Reading a Strand-and-Helix Site on NinB Through Single Positions of a Nanobody

The most distinctive feature of this site is a tryptophan that faces the binder from a β-strand, with a strand arginine close by and a helical surface of small, greasy and charged residues alongside. The target is the NinB protein, and the binder is a nanobody, a single antibody domain that reads the surface mainly through three loops, CDR1, CDR2 and CDR3. The structures are predicted, and the binding outcomes rest on interface scores computed from them; nothing here is measured, and whether any of these designs really binds is unknown.

Target sequence: MKSRSKPQVVKANGHLLPVTQYDAERLEDFKEGQVFNVSATGKRSNPHHNMYWSVLRNVCKATGKWPTEKQLHNELKFACGYWSMHYSSISGAFLRLPDSISFETMTQQEFNTYFESAMQKLAEAIGYDPTHDEFS
Starting nanobody: EVQLVESGGGLVQPGGSLRLSCAASDYLSRFSFLGWYRQAPGKGREFVAAIGSNGRTDYADSVKGRFTISRDNSKNTVYLQMNSLRAEDTAVYYCAAELWESLGQPYWGQGTQVTVSS

Here is the predicted structure of the unmutated complex.
């Protein structure tokens, strides 16, 4: 299980704090007093990643059209061109598979491009702007 | 309902070229998949080429370097430029498209015959 993002922290008022409630909940997997190595990176903003997933969860809940945010994420990757053709020796045919993308390894520009495209496609499908509450 | 209409097939000599066109009845931005398949007599339909909304392309190994897929969003049209044609490229070529909101439900064109013969 190595495909999941690591919990993220931000320096605020001299402390390292979880970036989101999700990151705070991820920390419950560790014992009090456990020592961590922390890396500072110039990678894209973690609140923007968490907003993406929050939007997808809210849409799944509000519409009931997708059983999970992971399935919606895969469909959005298809809509935005993040897929490739893979020859399956088991079926003897080419299958279209969603690309594996890691928001943590994208530049801020790459993530912004994906985010804007995905939110546009999602808004077209559901008939409303799924991001409006995330900025209010 | 989506309609796809292929054109540009024909008879050509080995080493020749053809350009296939697929006109869609809707904006290309609605599709999660746009591509070409082909079917030779007595064989199954096989993947040829695909193009995504972001312009990235994939090709079957048998056509890579010889065929080029492209799209013109203003004309709602997908193209397949086929160069260095060989006898084994003889097939009916089908345009395929899939709406992103209806994955697994592809639309197919009627097909256009390509024959490579001396």
């Amino acid at each position: 299980m190595k495909s999941r993002s690591k919990p993220q922290v931000v320096k605020a008022n001299g402390h390292l704090l979880p970036v989101t409630q999700y990151d705070a909940e991820r920390l419950e997997d560790f014992k009090e007093g456990q020592v961590f190595n922390v890396s500072a990176t110039g990678k894209r903003s973690n609140p923007h990643h968490n907003m993406y997933w929050s939007v997808l969860r809210n849409v799944c809940k509000a519409t009931g059209k997708w059983p999970t945010e992971k399935q919606l994420h895969n469909e959005l990757k298809f809509a935005c061109g993040y897929w490739s053709m893979h020859y399956s020796s088991i079926s003897g045919a080419f299958l279209r598979l969603p690309d594996s993308i890691s928001f943590e390894t994208m530049t801020q520009q790459e993530f912004n491009t994906y985010f804007e495209s995905a939110m546009q496609k999602l808004a077209e499908a559901i008939g409303y702007d799924p991001t409006h509450d995330e900025f209010s | 309902e989506v309609q796809l209409v292929e054109s540009g097939g024909g008879l050509v000599q080995p080493g020749g070229s053809l350009r296939l066109s697929c006109a869609a009845s809707d904006y290309l931005s609605r599709f999660s998949f746009l591509g070409w398949y082909r079917q030779a007599p007595g064989k199954g339909r096989e993947f040829v080429a695909a193009i995504g909304s972001n312009g990235r392309t994939d090709y079957a190994d048998s056509v890579k370097g010889r065929f080029t897929i492209s799209r013109d969003n203003s004309k709602n049209t997908v193209y397949l430029q086929m160069n260095s044609l060989r006898a084994e490229d003889t097939a009916v070529y089908y345009c395929a498209a899939e709406l992103w909101e209806s994955l697994g439900q592809p639309y197919w064109g009627q097909g256009t015959q390509v024959t490579v013969s001396s």

Residues are numbered sequentially along each chain, not by an antibody scheme. The tryptophan is W83 of the target, and the arginine is R96. In the starting model, the binder's F33 in CDR1 lies against W83, M85 and R96, while S32 beside it hydrogen-bonds to R96. In CDR2, N54 bonds to the backbone of G81, R56 forms a salt bridge with D99, and D58 bonds to the backbone of M85. In CDR3, E98 pairs with R96, W100 spreads over the helical residues E75, L76, A79, K121 and A125, and L103 sits against E75 and F78. This design is the first reference; a candidate replaces it only by scoring above it.

The first candidate carries S32G + F33L, both in CDR1. It scores below the reference. S32 had touched F78 and hydrogen-bonded to R96 through its side chain, which glycine lacks; F33 had covered W83, M85 and R96. The variant's model gives no dependable placement for either new residue. Losing the serine's polar group may contribute, but the pair cannot be separated here. The reference stays.

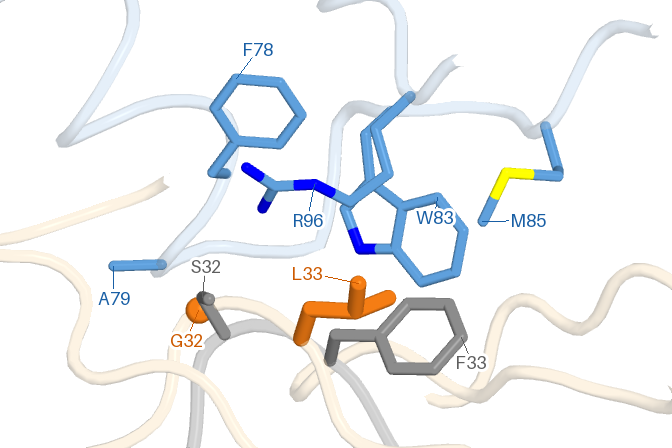
Close-up of S32G + F33L, with the old side chains in gray, the new ones in orange and the target's F78, A79, W83, M85 and R96 in blue. Only one of the repeated predictions is pictured each time, with dashes for its possible hydrogen bonds; a bond that most other predictions lack is treated as absent in the text.

Another candidate combines F33V in CDR1 with D58V in CDR2. The pair is predicted to destabilize the complex relative to the reference. Phenylalanine had offered a broad aromatic face to W83, and D58 had bonded to the backbone of M85 while resting against S84 and M85. Valine is small and nonpolar, so it probably covers less at 33 and cannot make the hydrogen bond at 58. With no reliable pose, neither mutation can be singled out, and neither is kept.

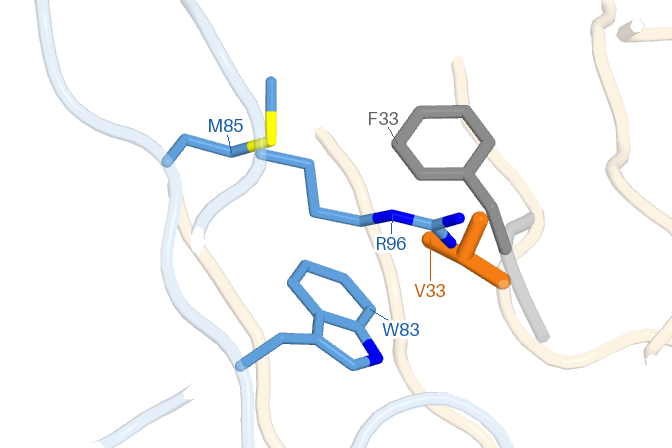
Close-up of F33V, laid onto the earlier design's pose, with the target's W83, M85 and R96.

F33L is also tried alone. Predicted affinity falls, so this mutation is unfavorable without any partner. Leucine keeps the greasy character of phenylalanine but not its flat ring, which suggests that hydrophobicity alone is not enough beside W83 and R96. The new contacts cannot be read with confidence, and F33 remains in the reference.

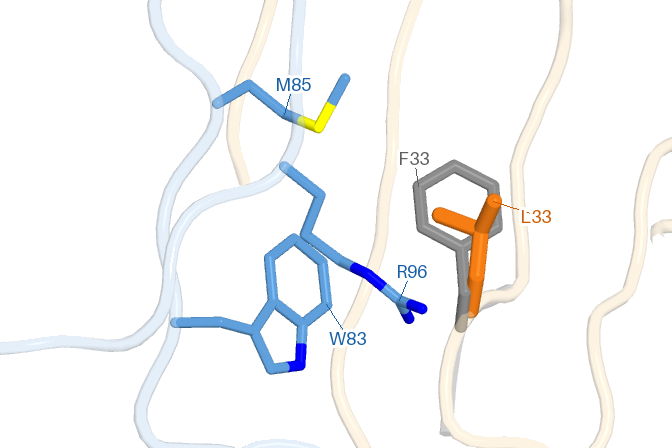
Close-up of F33L, with the target's W83, M85 and R96.

One candidate changes all three loops: S32N + D58A + E98D. It comes out behind in the prediction. The reference uses these positions for polar contacts: S32 with R96, D58 with the backbone of M85, and E98 in a salt bridge with R96. Alanine cannot hydrogen-bond through its side chain, a likely cost at 58; aspartate keeps the charge of glutamate on a shorter side chain. The three effects remain entangled, the modelled interface is uncertain, and all three mutations are dropped.

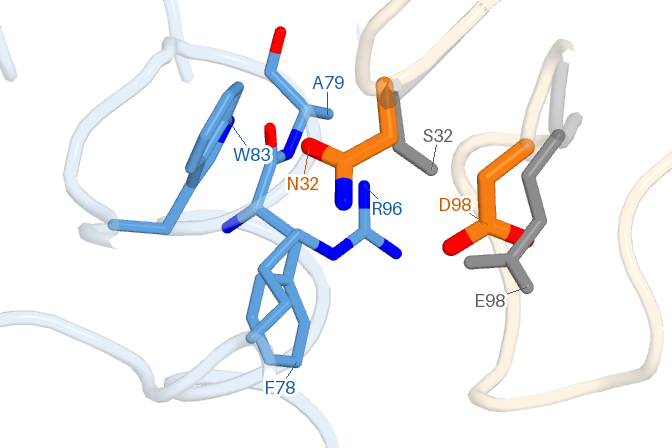
Close-up of S32N and E98D, laid onto the earlier design's pose, with the target's F78, A79, W83 and R96.

In CDR2, N54Y is made by itself. The candidate scores below the reference. N54 is compact: its side chain bonds to the backbone of G81 and rests against that same glycine. Tyrosine can also hydrogen-bond, but it is much larger, and its bulk is the likelier problem. Its placement is not predicted confidently, so asparagine stays.

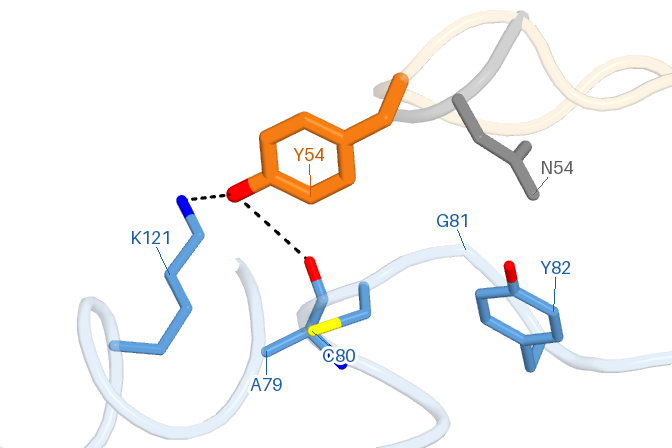
Close-up of N54Y, with the target's A79, C80, G81, Y82 and K121.

E101P swaps a charged CDR3 residue for a nonpolar one. The predicted gain is large, and the candidate becomes the new reference. E101 had no steady contact with the target; P101 rests against A125, a small nonpolar residue on a helix. Its neighbor W100 also gains a hydrogen bond to the backbone of K121. The match between nonpolar proline and alanine plausibly helps, and because the mutation stands alone, the improvement belongs to it.

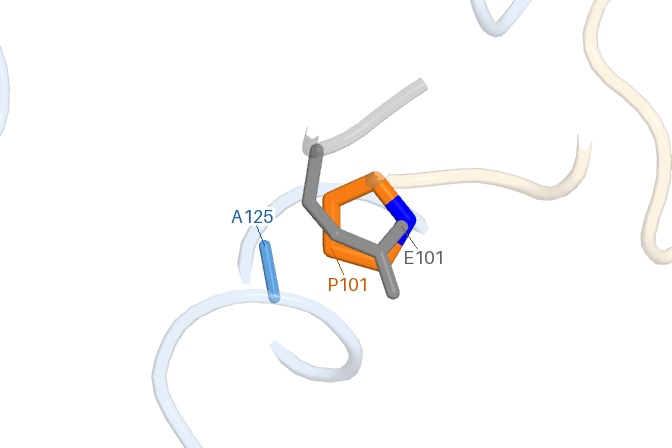
Close-up of E101P, with the target's A125.

With P101 in place, D58E lengthens an acidic side chain in CDR2. The score is about level with the reference. Glutamate reproduces what aspartate did, lying against S84 and M85 and bonding to the backbone of M85. Shared charge and polarity probably explain the small effect. The mutation is not carried forward.

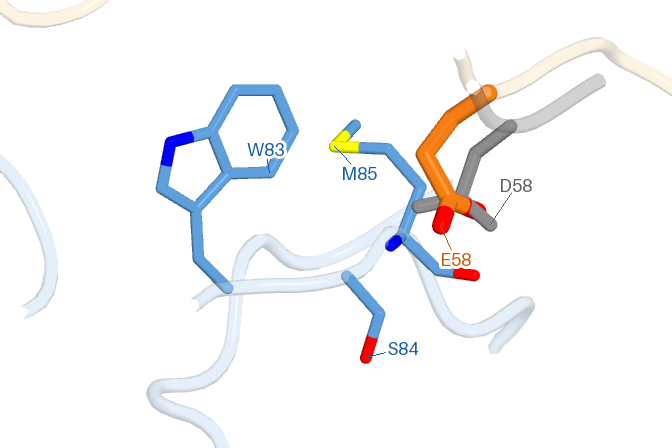
Close-up of D58E, with the target's W83, S84 and M85.

The pair S29W + Y59W places a tryptophan in CDR1 and another at the end of CDR2. Predicted affinity hardly moves. Residue 29 bonds to K121 through its own backbone, and W29 keeps that bond, which may be why so drastic a change of side chain matters little. Y59 had only grazed F94, and W59 has no steady contact; D58 also loses its touch on S84. Neither tryptophan is adopted.

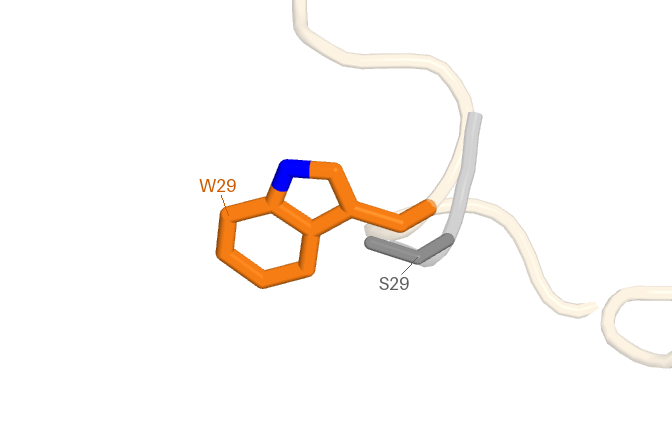
Close-up of S29W, with no target residue close enough to be drawn.

N54A trims the CDR2 asparagine to a methyl group. This candidate comes out behind. The hydrogen bond to the backbone of G81 and the contact with that residue both disappear, leaving a faint touch on C80. Neighboring S53 also loses its bond to the backbone of A79. Alanine's lack of a polar group fits the decline, and N54 is retained.

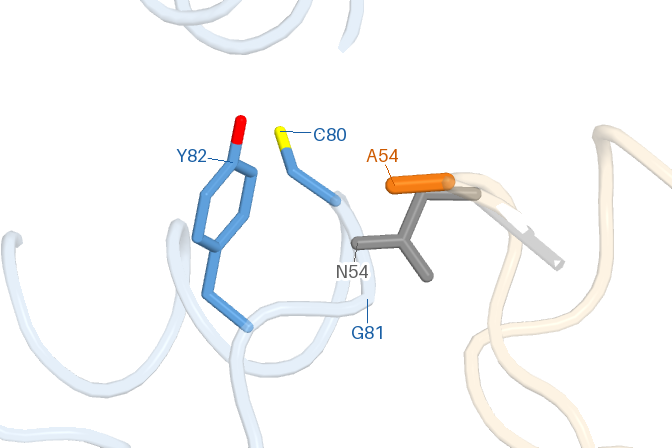
Close-up of N54A, with the target's C80, G81 and Y82.

In CDR1, R30Q is joined to F33E. The pair scores far below the reference. R30 had only brushed K121, whereas F33 lay against W83 and R96. Glutamate could in principle attract R96, but a charged side chain is a poor substitute for an aromatic one against W83, a likely part of the loss. The new pose is unreliable and the mutations were made together, so the blame stays shared. Both are rejected.

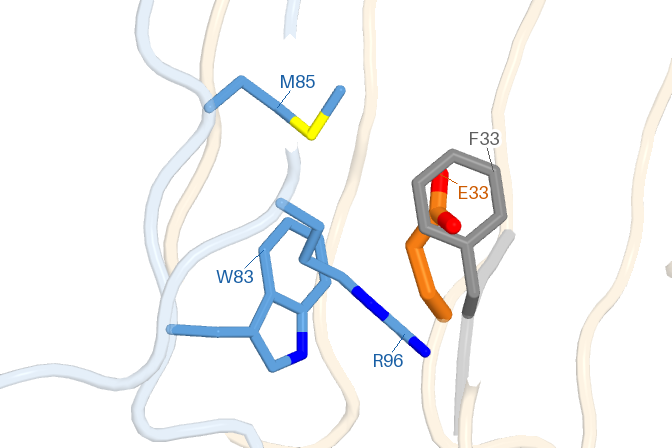
Close-up of F33E, laid onto the earlier design's pose, with the target's W83, M85 and R96.

W100Y + L103Q alters two CDR3 residues that face the helices. It is predicted to destabilize the complex severely. W100 had covered E75, L76, A79, K121 and A125 and bonded to the backbone of K121, while L103 had rested against E75 and F78. Both replacements are more polar, and tyrosine is smaller than tryptophan, so greasy contact has probably been lost. The model does not show confidently where either new residue goes, and W100 and L103 stay.

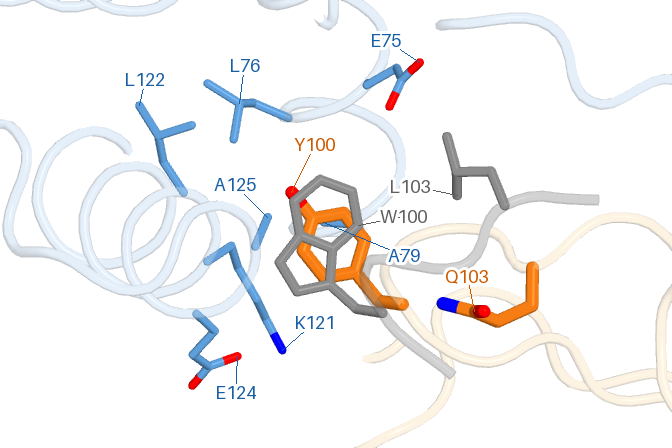
Close-up of W100Y and L103Q, with the target's E75, L76, A79, K121, L122, E124 and A125.

A triple candidate carries S29D + F33Y in CDR1 and G52L in CDR2. It scores below the reference. Y33 still meets W83 but no longer R96, and D29 only skims K121 where S29 had made a backbone hydrogen bond. L52 gains contact with G81 and W83, and S32 gains contact with A79. Against that, S32 loses its backbone bond to R96, A50 leaves W83 and A60 leaves F94. The added leucine bulk may have displaced neighboring contacts, though the trio cannot be untangled. None is kept.

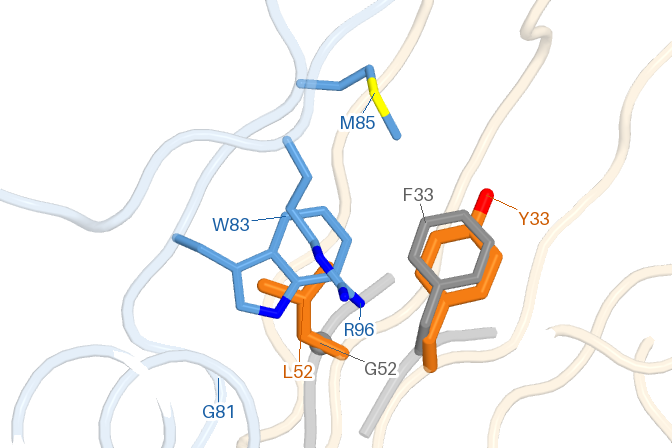
Close-up of F33Y and G52L, with the target's G81, W83, M85 and R96.

N54D in CDR2 is paired with L103F in CDR3. Predicted affinity falls sharply. Aspartate is close to asparagine in size but exchanges a neutral amide for a negative charge, which may suit the backbone of G81 less well. Phenylalanine is larger than the leucine that had met E75 and F78. No trustworthy pose separates the two effects, and the reference is unchanged.

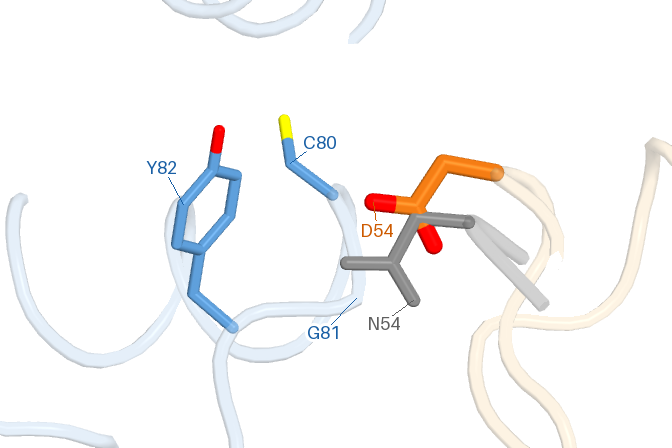
Close-up of N54D, with the target's C80, G81 and Y82.

R56K in CDR2 comes with L99R + Q105Y in CDR3. The candidate comes out ahead and becomes the reference, with all three mutations. R56 had formed a salt bridge with D99; K56 is instead modelled with hydrogen bonds to S84 and the backbone of W83. Lysine keeps the positive charge, and these new bonds may help. Residues 99 and 105 have no steady target contact before or after, so their share is unknown.

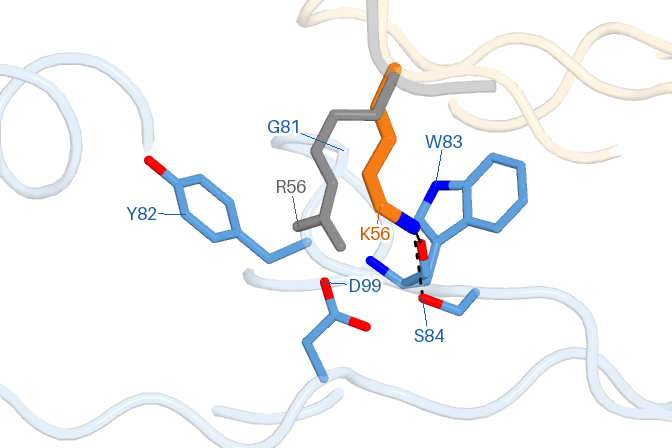
Close-up of R56K, with the target's G81, Y82, W83, S84 and D99.

D58N in CDR2 is combined with S102D in CDR3. The pair scores above the reference and is carried forward. N58 keeps the contacts of D58, lying against S84 and M85 and bonding to the backbone of M85, while residue 102 has no steady contact in either form. The listed contacts therefore do not explain the gain, and neither mutation can claim it.

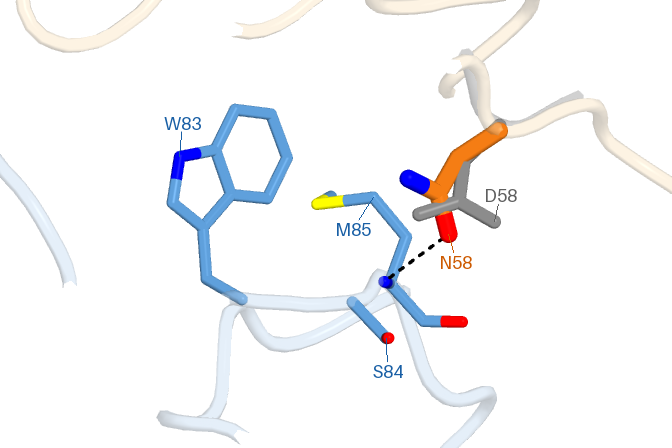
Close-up of D58N, with the target's W83, S84 and M85.

That candidate is the best of the series, predicted to be far ahead of the starting design. It carries R56K, D58N, L99R, E101P, S102D and Q105Y. In its model, K56 has both its hydrogen bonds and a salt bridge with D99.

Best design: EVQLVESGGGLVQPGGSLRLSCAASDYLSRFSFLGWYRQAPGKGREFVAAIGSNGKTNYADSVKGRFTISRDNSKNTVYLQMNSLRAEDTAVYYCAAERWPDLGYPYWGQGTQVTVSS

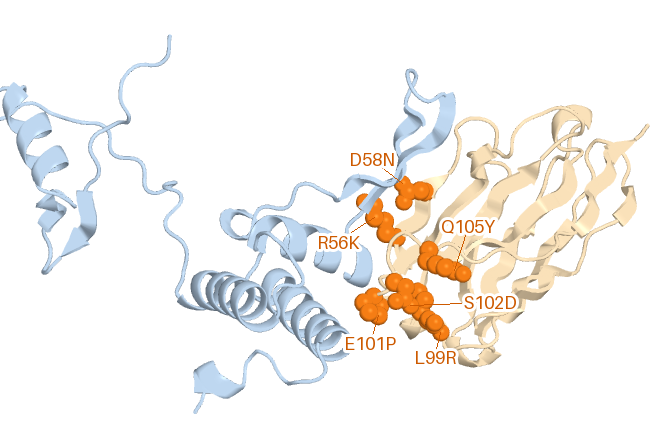
The whole complex of the best design, with the target in pale blue, the binder in pale orange and the side chains that differ from the start as orange spheres.

For this target, the predictions favor an aromatic residue at binder position 33 against W83 and R96, specifically phenylalanine: leucine fails alone, and valine, glutamate and tyrosine appear only in losing combinations. Position 54 wants a compact, neutral side chain that can bond to the backbone of G81; alanine and tyrosine each score lower alone, and aspartate falls within a pair. Position 58 should keep a polar group for the backbone of M85. Aspartate and glutamate are nearly equivalent, asparagine belongs to a winning pair, and valine and alanine occur in losing sets. Position 56 suits a positive charge near D99, with lysine favored only as part of a trio.

On the helical side, a broad tryptophan at 100 and a leucine at 103 are the safer choices, although their replacements were never tested singly. Proline at 101, beside A125, has the clearest support of any change. E98 offers R96 a matching charge, and its shortening to aspartate was tried only in a losing trio. What to avoid is shrinking or charging the residue over W83, bulk or lost polarity beside G81, and added polarity where the binder meets the helices.